Target: a bacterial DUF4440 domain-containing protein.

Target sequence: MVHLLKPLPALTALLLITAMAGGAPAQERRDIPALTVHGEPAQAGDAAGIADFIDDYRAAWGMQDTETLMALHTADTEWINAYARIFQGREPLGEFLETRLFPGFDASVSQGEADNMTVISTRHIGNDGAVVHLYTDSDRGAAANPGEPLRRVHFHLVLERAGAGWQIAHTVIMDART

Starting antibody Fv, with heavy (H:) and light (L:) chains each numbered sequentially: VH: QVQLKESGPGLVAPSQSLSITCTVSGFSKTWVIYNWVRQPPGKGLEWLGMILSSGSTDYNSALKSRLSISKDNSKSQVFLKMNSLHTDDTARYYCARTKPRALEYWGQGTTLTVSS VL: DIQMTQSPASLSASVGETVTITCRASGNVKGILAWYQQKQGKSPQLLVYYASRLADGVPSRFSGSGSGTQYSLKINSLQPEDFGSYYCQHALDAPYTFGGGTKLEIK

Modelled complex:
């Protein structure tokens, strides 16, 4: 009985630590890996359509454009943020964004988050679904205080097909702890 | 194309109530915010209040006790009610729609005169 | 509530001149400020949002600037159609108060 041992791919996460005089480094922007696509698009043009959708999402976020953002969501969308605050439905989500979230910081912070928003992966699921993993960062919230680390944020956007386009059925937002 | 049109009573006596209707057309019903703004003759714009897609409202602090904003999504209508009218309430009343964080779409306005 | 103080209240200028209108907020409005033009007998029209972004169809001779509590609208090379009234408004949180207005007249 001959057992063929496949070499495991060497996963070398070499963290290059540059010794710097003068103190502990501030928390940085994450290293962004090359885009990963999981599964196959169900239709020709799906990958481009999802990319276009993400461009629209990014632009609307940068402008704090709640009306456009809500048009990108299904009526029964679910949204959970890094503080485990949950909104069920486009109506209460839009109210939260317009009246509580966006007034809490400068418009330039939203634009910076939009500019930094990067797709890490796209996963195609069946004929009508996809999950997009986004990363962004900013000095929003606690990160706006002197000496505080950068706020690094991951989004999972669960997309469903809506006619010729896409809509967000579910949003999960997580702050990186490290 | 989005259009907003206000209709109201035109002339009302002091102490009575105002009811103005904004009818919205040319757009699908998505998440939207509607605002009411007035302009007395020869004077500036005054924000009166808004209604969110959820039905939640906010009002001008000085007028809050006399204002009520509501809507009927099935008729694509937004309503402004103001109680205890004074002659100082004489103005052109506008409805307007928010996008993005500014009033991009305005109706023509309707004039209210409060006079004995 | 954030109050908007707009100046000047009136301004006379000739076609081809450059004018500047200012708007001061009583608190930081975080760049969430709009400018409107209103011609005699017409509804207001959006010119600028987010302090500096031109609304669709607005000529490039209009520009907005500012941050924090201080904002300006500049009109280069005035045209006959630019005469009328101008209003600033913040849209940070309710109430979304307007400035008092500036009437721009032909000299």
């Amino acid at each position: 009985m001959v057992h063929l041992l496949k070499p495991l791919p060497a996963l070398t996460a070499l963290l290059l630590i540059t010794a710097m005089a003068g103190g502990a480094p501030a928390q940085e922007r994450r290293d962004i890996p090359a885009l990963t696509v999981h599964g196959e698009p169900a239709q020709a043009g799906d990958a481009a359509g999802i990319a276009d959708f993400i461009d629209d999402y990014r632009a609307a976020w940068g402008m704090q454009d709640t009306e456009t953002l809500m048009a990108l969501h299904t009526a029964d969308t679910e949204w959970i943020n890094a503080y485990a605050r949950i909104f069920q439905g486009r109506e209460p989500l839009g109210e939260f964004l317009e009246t509580r979230l966006f007034p809490g910081f400068d418009a330039s912070v939203s634009q910076g988050e939009a500019d930094n928003m990067t797709v890490i992966s796209t996963r195609h699921i069946g004929n009508d679904g996809a999950v997009v993993h986004l990363y962004t960062d900013s000095d929003r919230g606690a990160a706006a205080n002197p000496g505080e680390p950068l706020r690094r944020v991951h989004f999972h956007l669960v997309l469903e097909r809506a006619g010729a386009g896409w809509q967000i059925a579910h949003t999960v937002i997580m702050d990186a702890r490290t | 194309q989005v259009q907003l049109k206000e209709s109201g009573p035109g002339l009302v006596a002091p102490s009575q109530s105002l009811s103005i209707t904004c009818t919205v057309s040319g757009f699908s019903k998505t998440w939207v915010i509607y605002n009411w703004v007035r302009q007395p003759p020869g004077k500036g714009l005054e924000w009166l209040g808004m209604i969110l897609s959820s039905g939640s409202t906010d009002y001008n602090s000085a007028l809050k006790s006399r204002l009520s904003i509501s809507k009927d999504n099935s008729k694509s209508q937004v309503f402004l009610k103001m109680n205890s009218l004074h002659t100082d309430d004489t103005a052109r009343y506008y409805c307007a729609r928010t996008k993005p964080r500014a009033l991009e779409y305005w109706g023509q306005g309707t004039t209210l005169t409060v006079s004995s | 509530d954030i109050q908007m103080t707009q100046s000047p209240a009136s301004l006379s200028a000739s076609v081809g001149e450059t004018v500047t209108i200012t708007c001061r907020a009583s608190g930081n409005v975080k760049g969430i400020l709009a400018w409107y033009q209103q011609k005699q007998g017409k509804s207001p029209q959006l010119l600028v949002y987010y302090a500096s972004r031109l609304a669709d169809g607005v000529p490039s001779r209009f520009s907005g600037s500012g941050s924090g509590t201080q904002y300006s609208l500049k009109i280069n090379s005035l045209q006959p159609e630019d005469f009328g009234s101008y209003y600033c408004q913040h849209a940070l949180d309710a109430p979304y108060t307007f400035g008092g207005g500036t009437k721009l007249e032909i000299k």

All structures and binding effects described here came from computational prediction, and none was measured at the bench.

## Step 1: H:W31T+H:I33K+L:Y49W+L:R53N

In CDR-H1, H:W31 lay across target T66, M70, R90, E91, G94 and E98, and H:I33 rested against target E98. Framework residue L:Y49 and CDR-L2 residue L:R53 both touched target M63, and the arginine also hydrogen-bonded to target Q111.

These mutations in the binder were predicted to weaken binding greatly, and the starting design remained the current lead. The variant could not be placed reliably on the target. Losing the broad tryptophan ring was a plausible cause, though the four changes could not be separated.

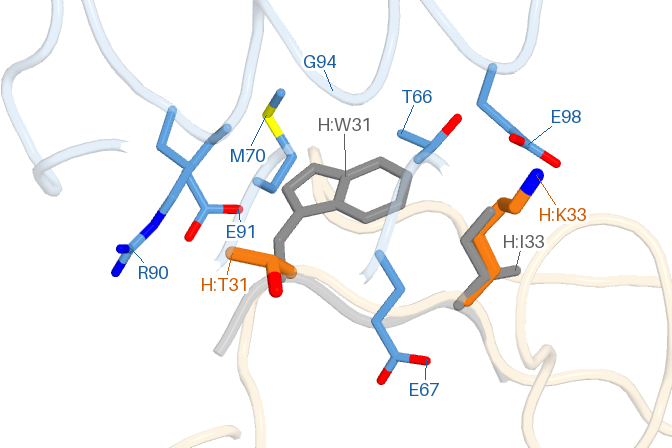
H:W31T+H:I33K overlaid on the earlier pose, with old side chains in gray, new ones in orange, and target residues including M70, R90, E91 and E98 in blue. The close-ups each come from a single predicted structure, whose polar contacts are dashed; the text follows the consensus of the predictions, so the two can differ.

## Step 2: H:P100K

H:P100, in CDR-H3, sat against target D65.

Variant H:P100K gave a predicted affinity gain and became the current lead. The lysine kept the contact with target D65, while its neighbor H:K99 gained salt bridges to target D65 and E67 and a hydrogen bond to target T68. Removing the proline probably freed the backbone to bring H:K99 into position, and extra positive charge may have suited this acidic patch.

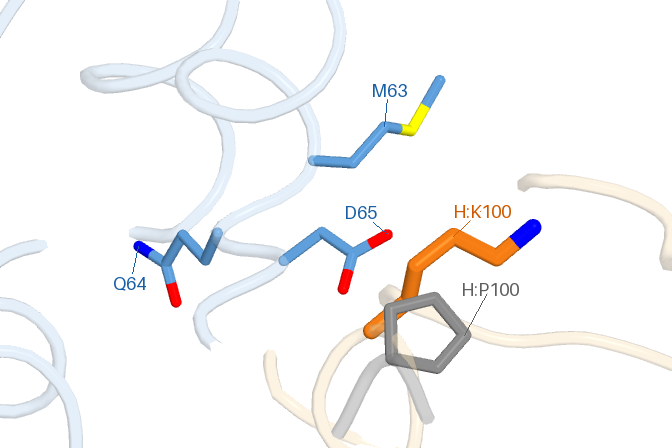
H:P100K beside target M63, Q64 and D65.

## Step 3: L:L92N

In CDR-L3, L:L92 made a nonpolar contact with target P103.

With L:L92N, predicted binding stayed about where it was, and the mutation was not kept. Asparagine still touched target P103, while a contact with target A107 passed from L:Y50 to L:I32. A polar side chain of similar size apparently served as well as leucine.

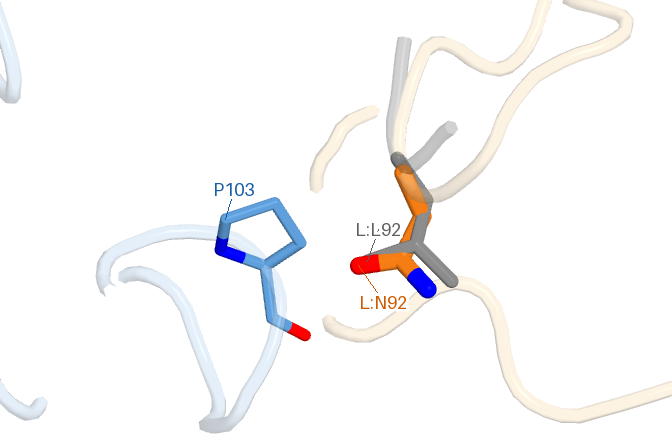
L:L92N next to target P103.

## Step 4: H:T98L

H:T98, in CDR-H3, only grazed target E67 and E98.

Leucine here strengthened modelled binding and was carried into the current lead. It was just as peripheral as the threonine. Meanwhile H:K99 lost its salt bridge to target E67, and H:R101 lost contact with target P103. The contacts did not explain the gain, which may have come from better support within the loop.

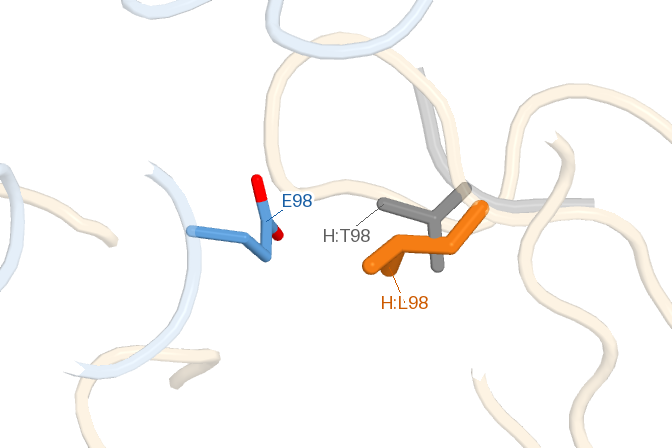
H:T98L near target E98.

## Step 5: H:L52T+H:L98A+L:Y50E+L:R53Y

H:L52, in CDR-H2, leaned on target E95, and H:L98 skimmed target E67 and E98. In CDR-L2, L:Y50 hydrogen-bonded to the backbone of target M63 and Q64 and lay against both residues and target A107. L:R53 engaged target M63 and Q111.

The variant showed a large loss of predicted affinity and was dropped. No dependable binding pose emerged. The light-chain changes may have dismantled the cover over target M63, with the new glutamate also bringing negative charge toward an acidic surface, but the heavy-chain changes could have contributed too.

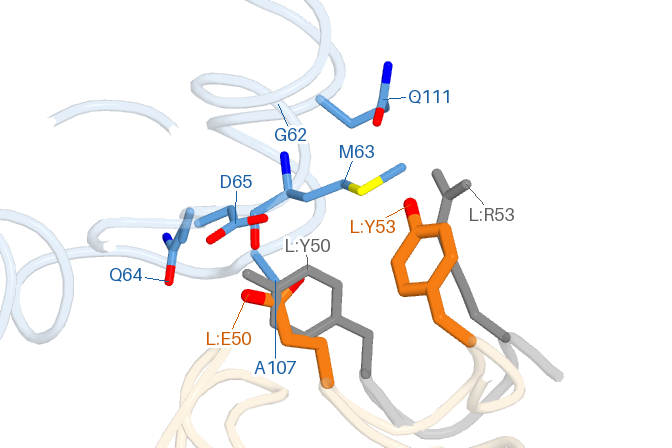
L:Y50E+L:R53Y with target M63, Q64, D65, A107 and Q111.

## Step 6: H:V32K

H:V32, in CDR-H1, had only a marginal contact with target E67.

Predicted binding went down with H:V32K, so valine stayed. Despite its opposite charge, the lysine remained at the fringe of target E67 and formed no salt bridge. The contacts offered little explanation. Perhaps the compact, branched valine helped shape the loop carrying H:W31.

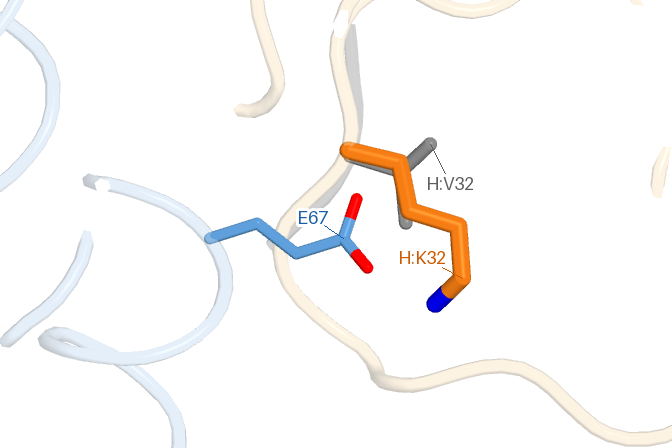
H:V32K near target E67.

## Step 7: H:L52I+H:S53E+H:S54T+H:R97I

In CDR-H2, H:L52 touched target E95, H:S53 hydrogen-bonded to target E91, and H:S54 hydrogen-bonded to target E95. In CDR-H3, H:R97 formed a salt bridge with target E67.

Together these mutations sharply weakened computed binding, and the current lead was unchanged. The prediction settled on no trustworthy complex. Electrostatics offered a likely reason, since a glutamate was introduced beside target E91 while target E67 lost its positive partner. No single mutation could be blamed.

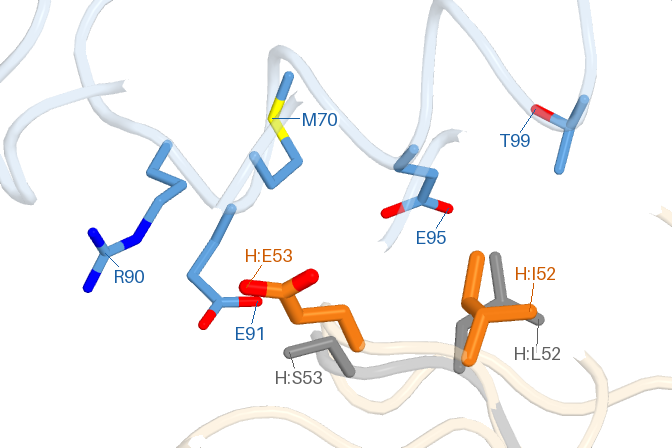
H:L52I+H:S53E overlaid on the earlier pose, with target M70, R90, E91, E95 and T99.

## Step 8: H:S53L+H:R97A+L:N28D+L:D93E

H:S53 hydrogen-bonded to target E91, and H:R97 paired with target E67. L:N28 in CDR-L1 and L:D93 in CDR-L3 just brushed target D106 and P103, respectively.

This variant suffered a large predicted affinity loss and was discarded. Its position on the target was too uncertain for contacts to be read. As in step 7, both H:S53 and H:R97 had been replaced, suggesting that at least one of their polar interactions mattered, although other mutations were present each time.

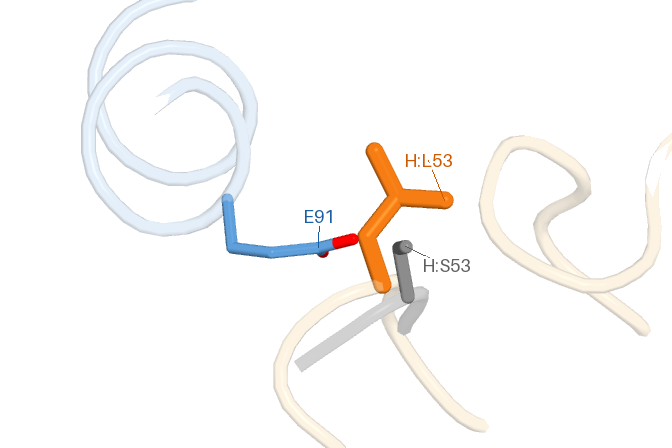
H:S53L overlaid on the earlier pose, beside target E91.

## Step 9: H:W31Y

The indole of H:W31 spanned a helical surface made of target T66, M70, R90, E91, G94 and E98.

With tyrosine in its place, expected binding fell, and tryptophan was retained. Tyrosine still covered target T66, M70, E91 and G94 but no longer lay against R90 or E98. It added a hydrogen bond to the backbone of target E95, and H:S54 gained contact with target E91. These additions apparently could not make up for the smaller ring.

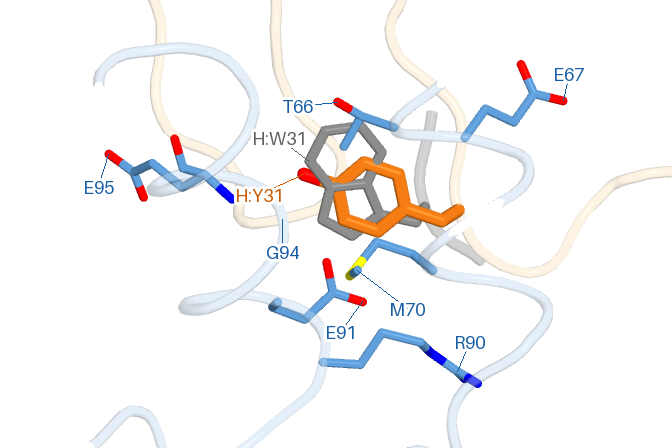
H:W31Y among target T66, M70, R90, E91, G94 and E95.

## Step 10: H:V32G

H:V32 sat between the contact residues H:W31 and H:I33 and itself scarcely reached target E67.

Glycine here was predicted to weaken binding severely and was not adopted. The variant had no reliable docked arrangement. Taken with the lysine result, this suggested a structural role for valine: glycine would remove its side-chain support and make CDR-H1 more flexible.

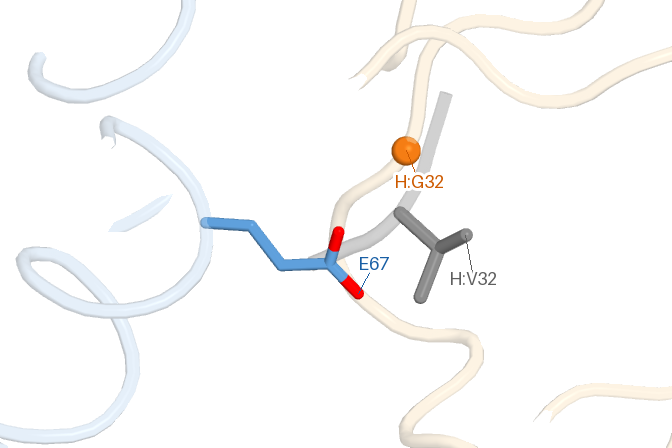
H:V32G with target E67.

## Step 11: L:D93L

L:D93 lay in CDR-L3, at the edge of contact with target P103.

Variant L:D93L came out near parity in predicted affinity, leaving the current lead as it was. Leucine settled against target P103, a reasonable match for the nonpolar proline ring. The added contact was perhaps too small or too exposed to matter alone.

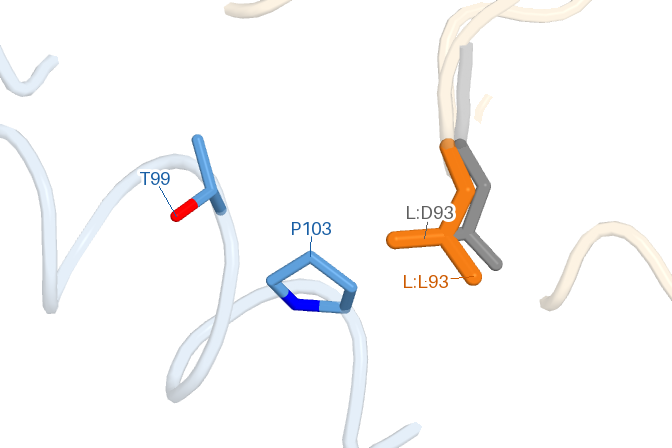
L:D93L with target T99 and P103.

## Step 12: H:S54T+L:I32V+L:L92N+L:D93I

H:S54 hydrogen-bonded to target E95, and L:I32 in CDR-L1 touched target A107. L:L92 rested on target P103, which L:D93 hardly reached.

Predicted binding went up, and all four mutations entered the current lead. H:T54 kept the hydrogen bond and also fitted against target E91 and E95. L:N92 and L:I93 both touched target P103, the asparagine hydrogen-bonding to its backbone, while L:V32 only grazed target A107. Elsewhere, H:W31 gained a hydrogen bond to the backbone of target E91. H:R101 exchanged its salt bridge and backbone hydrogen bond with target E98 for contact with target F102, and L:K30 lost its hydrogen bond to the backbone of target G104.

A closer fit around target E91, E95 and P103 may have outweighed the losses. The credit belonged to the set, particularly as L:L92N alone had been neutral in an earlier lead.

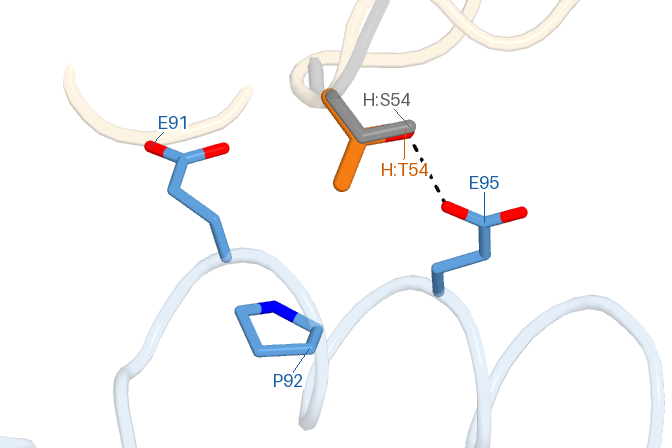
H:S54T beside target E91, P92 and E95.

## Step 13: L:N92Y

L:N92 lay against target P103 and hydrogen-bonded to its backbone.

Tyrosine at this position weakened modelled binding, so asparagine was kept. The tyrosine preserved both interactions, but L:K30 lost its own hydrogen bond to the backbone of target P103. H:R101 regained its bonds to target E98 while giving up a hydrogen bond to target Q64 and contact with target F102. The bulkier ring probably displaced its neighbors from a more favorable arrangement.

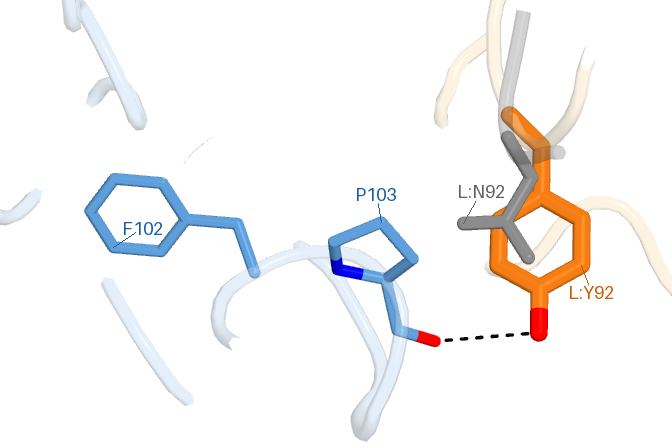
L:N92Y with target F102 and P103.

## Step 14: H:W31Q+H:K100Y+L:Y49W+L:Y50K

H:W31 covered its helical patch, now including target E95, and hydrogen-bonded to the backbone of target E91. H:K100 touched target M63 and D65. L:Y49 and L:Y50 both met target M63, with L:Y50 also bonding to its backbone and touching target A107.

The variant brought a steep loss of predicted affinity and was set aside. No credible binding geometry was found. Disturbing the tryptophan patch and the surroundings of target M63 together was a likely cause, with the share of each mutation unknown.

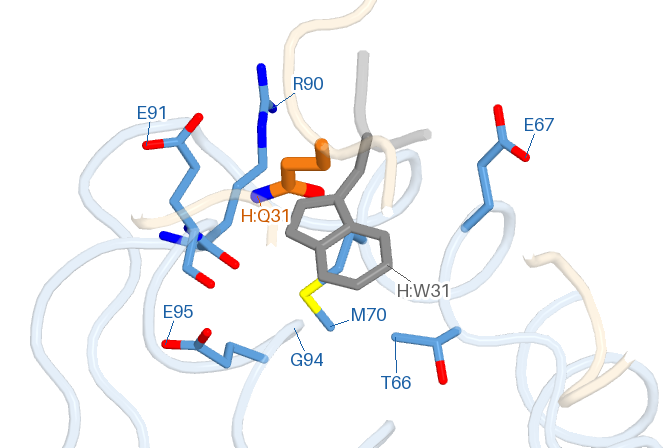
H:W31Q with target T66, M70, R90, E91, G94 and E95.

## The resulting design

The best design was the one from step 12, carrying H:S54T+H:T98L+H:P100K+L:I32V+L:L92N+L:D93I. It was predicted to bind far better than the starting Fv, with a confidently modelled interface.

Final sequence: VH: QVQLKESGPGLVAPSQSLSITCTVSGFSKTWVIYNWVRQPPGKGLEWLGMILSTGSTDYNSALKSRLSISKDNSKSQVFLKMNSLHTDDTARYYCARLKKRALEYWGQGTTLTVSS VL: DIQMTQSPASLSASVGETVTITCRASGNVKGVLAWYQQKQGKSPQLLVYYASRLADGVPSRFSGSGSGTQYSLKINSLQPEDFGSYYCQHANIAPYTFGGGTKLEIK

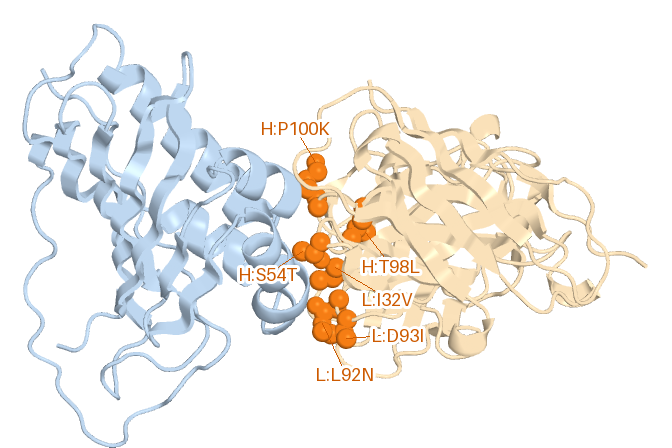
The whole final complex, with the target in pale blue, the binder in pale orange, and side chains that differ from the start as orange spheres.

## What this target wants

The predictions favored a broad aromatic ring at H:31, with tryptophan better than tyrosine over the helical patch around target M70 and G94. Acidic target residues were met by hydrogen-bond donors and positive charge. The small hydroxyl side chains of H:S53, H:T54 and H:S56 served target E91 and E95, while H:R97, H:K99 and H:K100 faced target D65 and E67.

On the light chain, the favored design gathered L:Y49, L:Y50 and L:R53 around target M63, although these were only ever changed in groups. L:K30 ran along the target loop from P103 toward A107. Target P103 was met by L:I93 and by L:N92, where asparagine did better than tyrosine.

Positions with little target contact also mattered: the predictions preferred valine to lysine or glycine at H:32, and leucine to threonine at H:98. They disfavored proline at H:100 relative to lysine, a smaller side chain at H:31, and combinations that replaced H:S53 and H:R97 or rebuilt the group around target M63. New acidic side chains facing this acidic surface also looked best avoided, though that inference rested on combined mutations.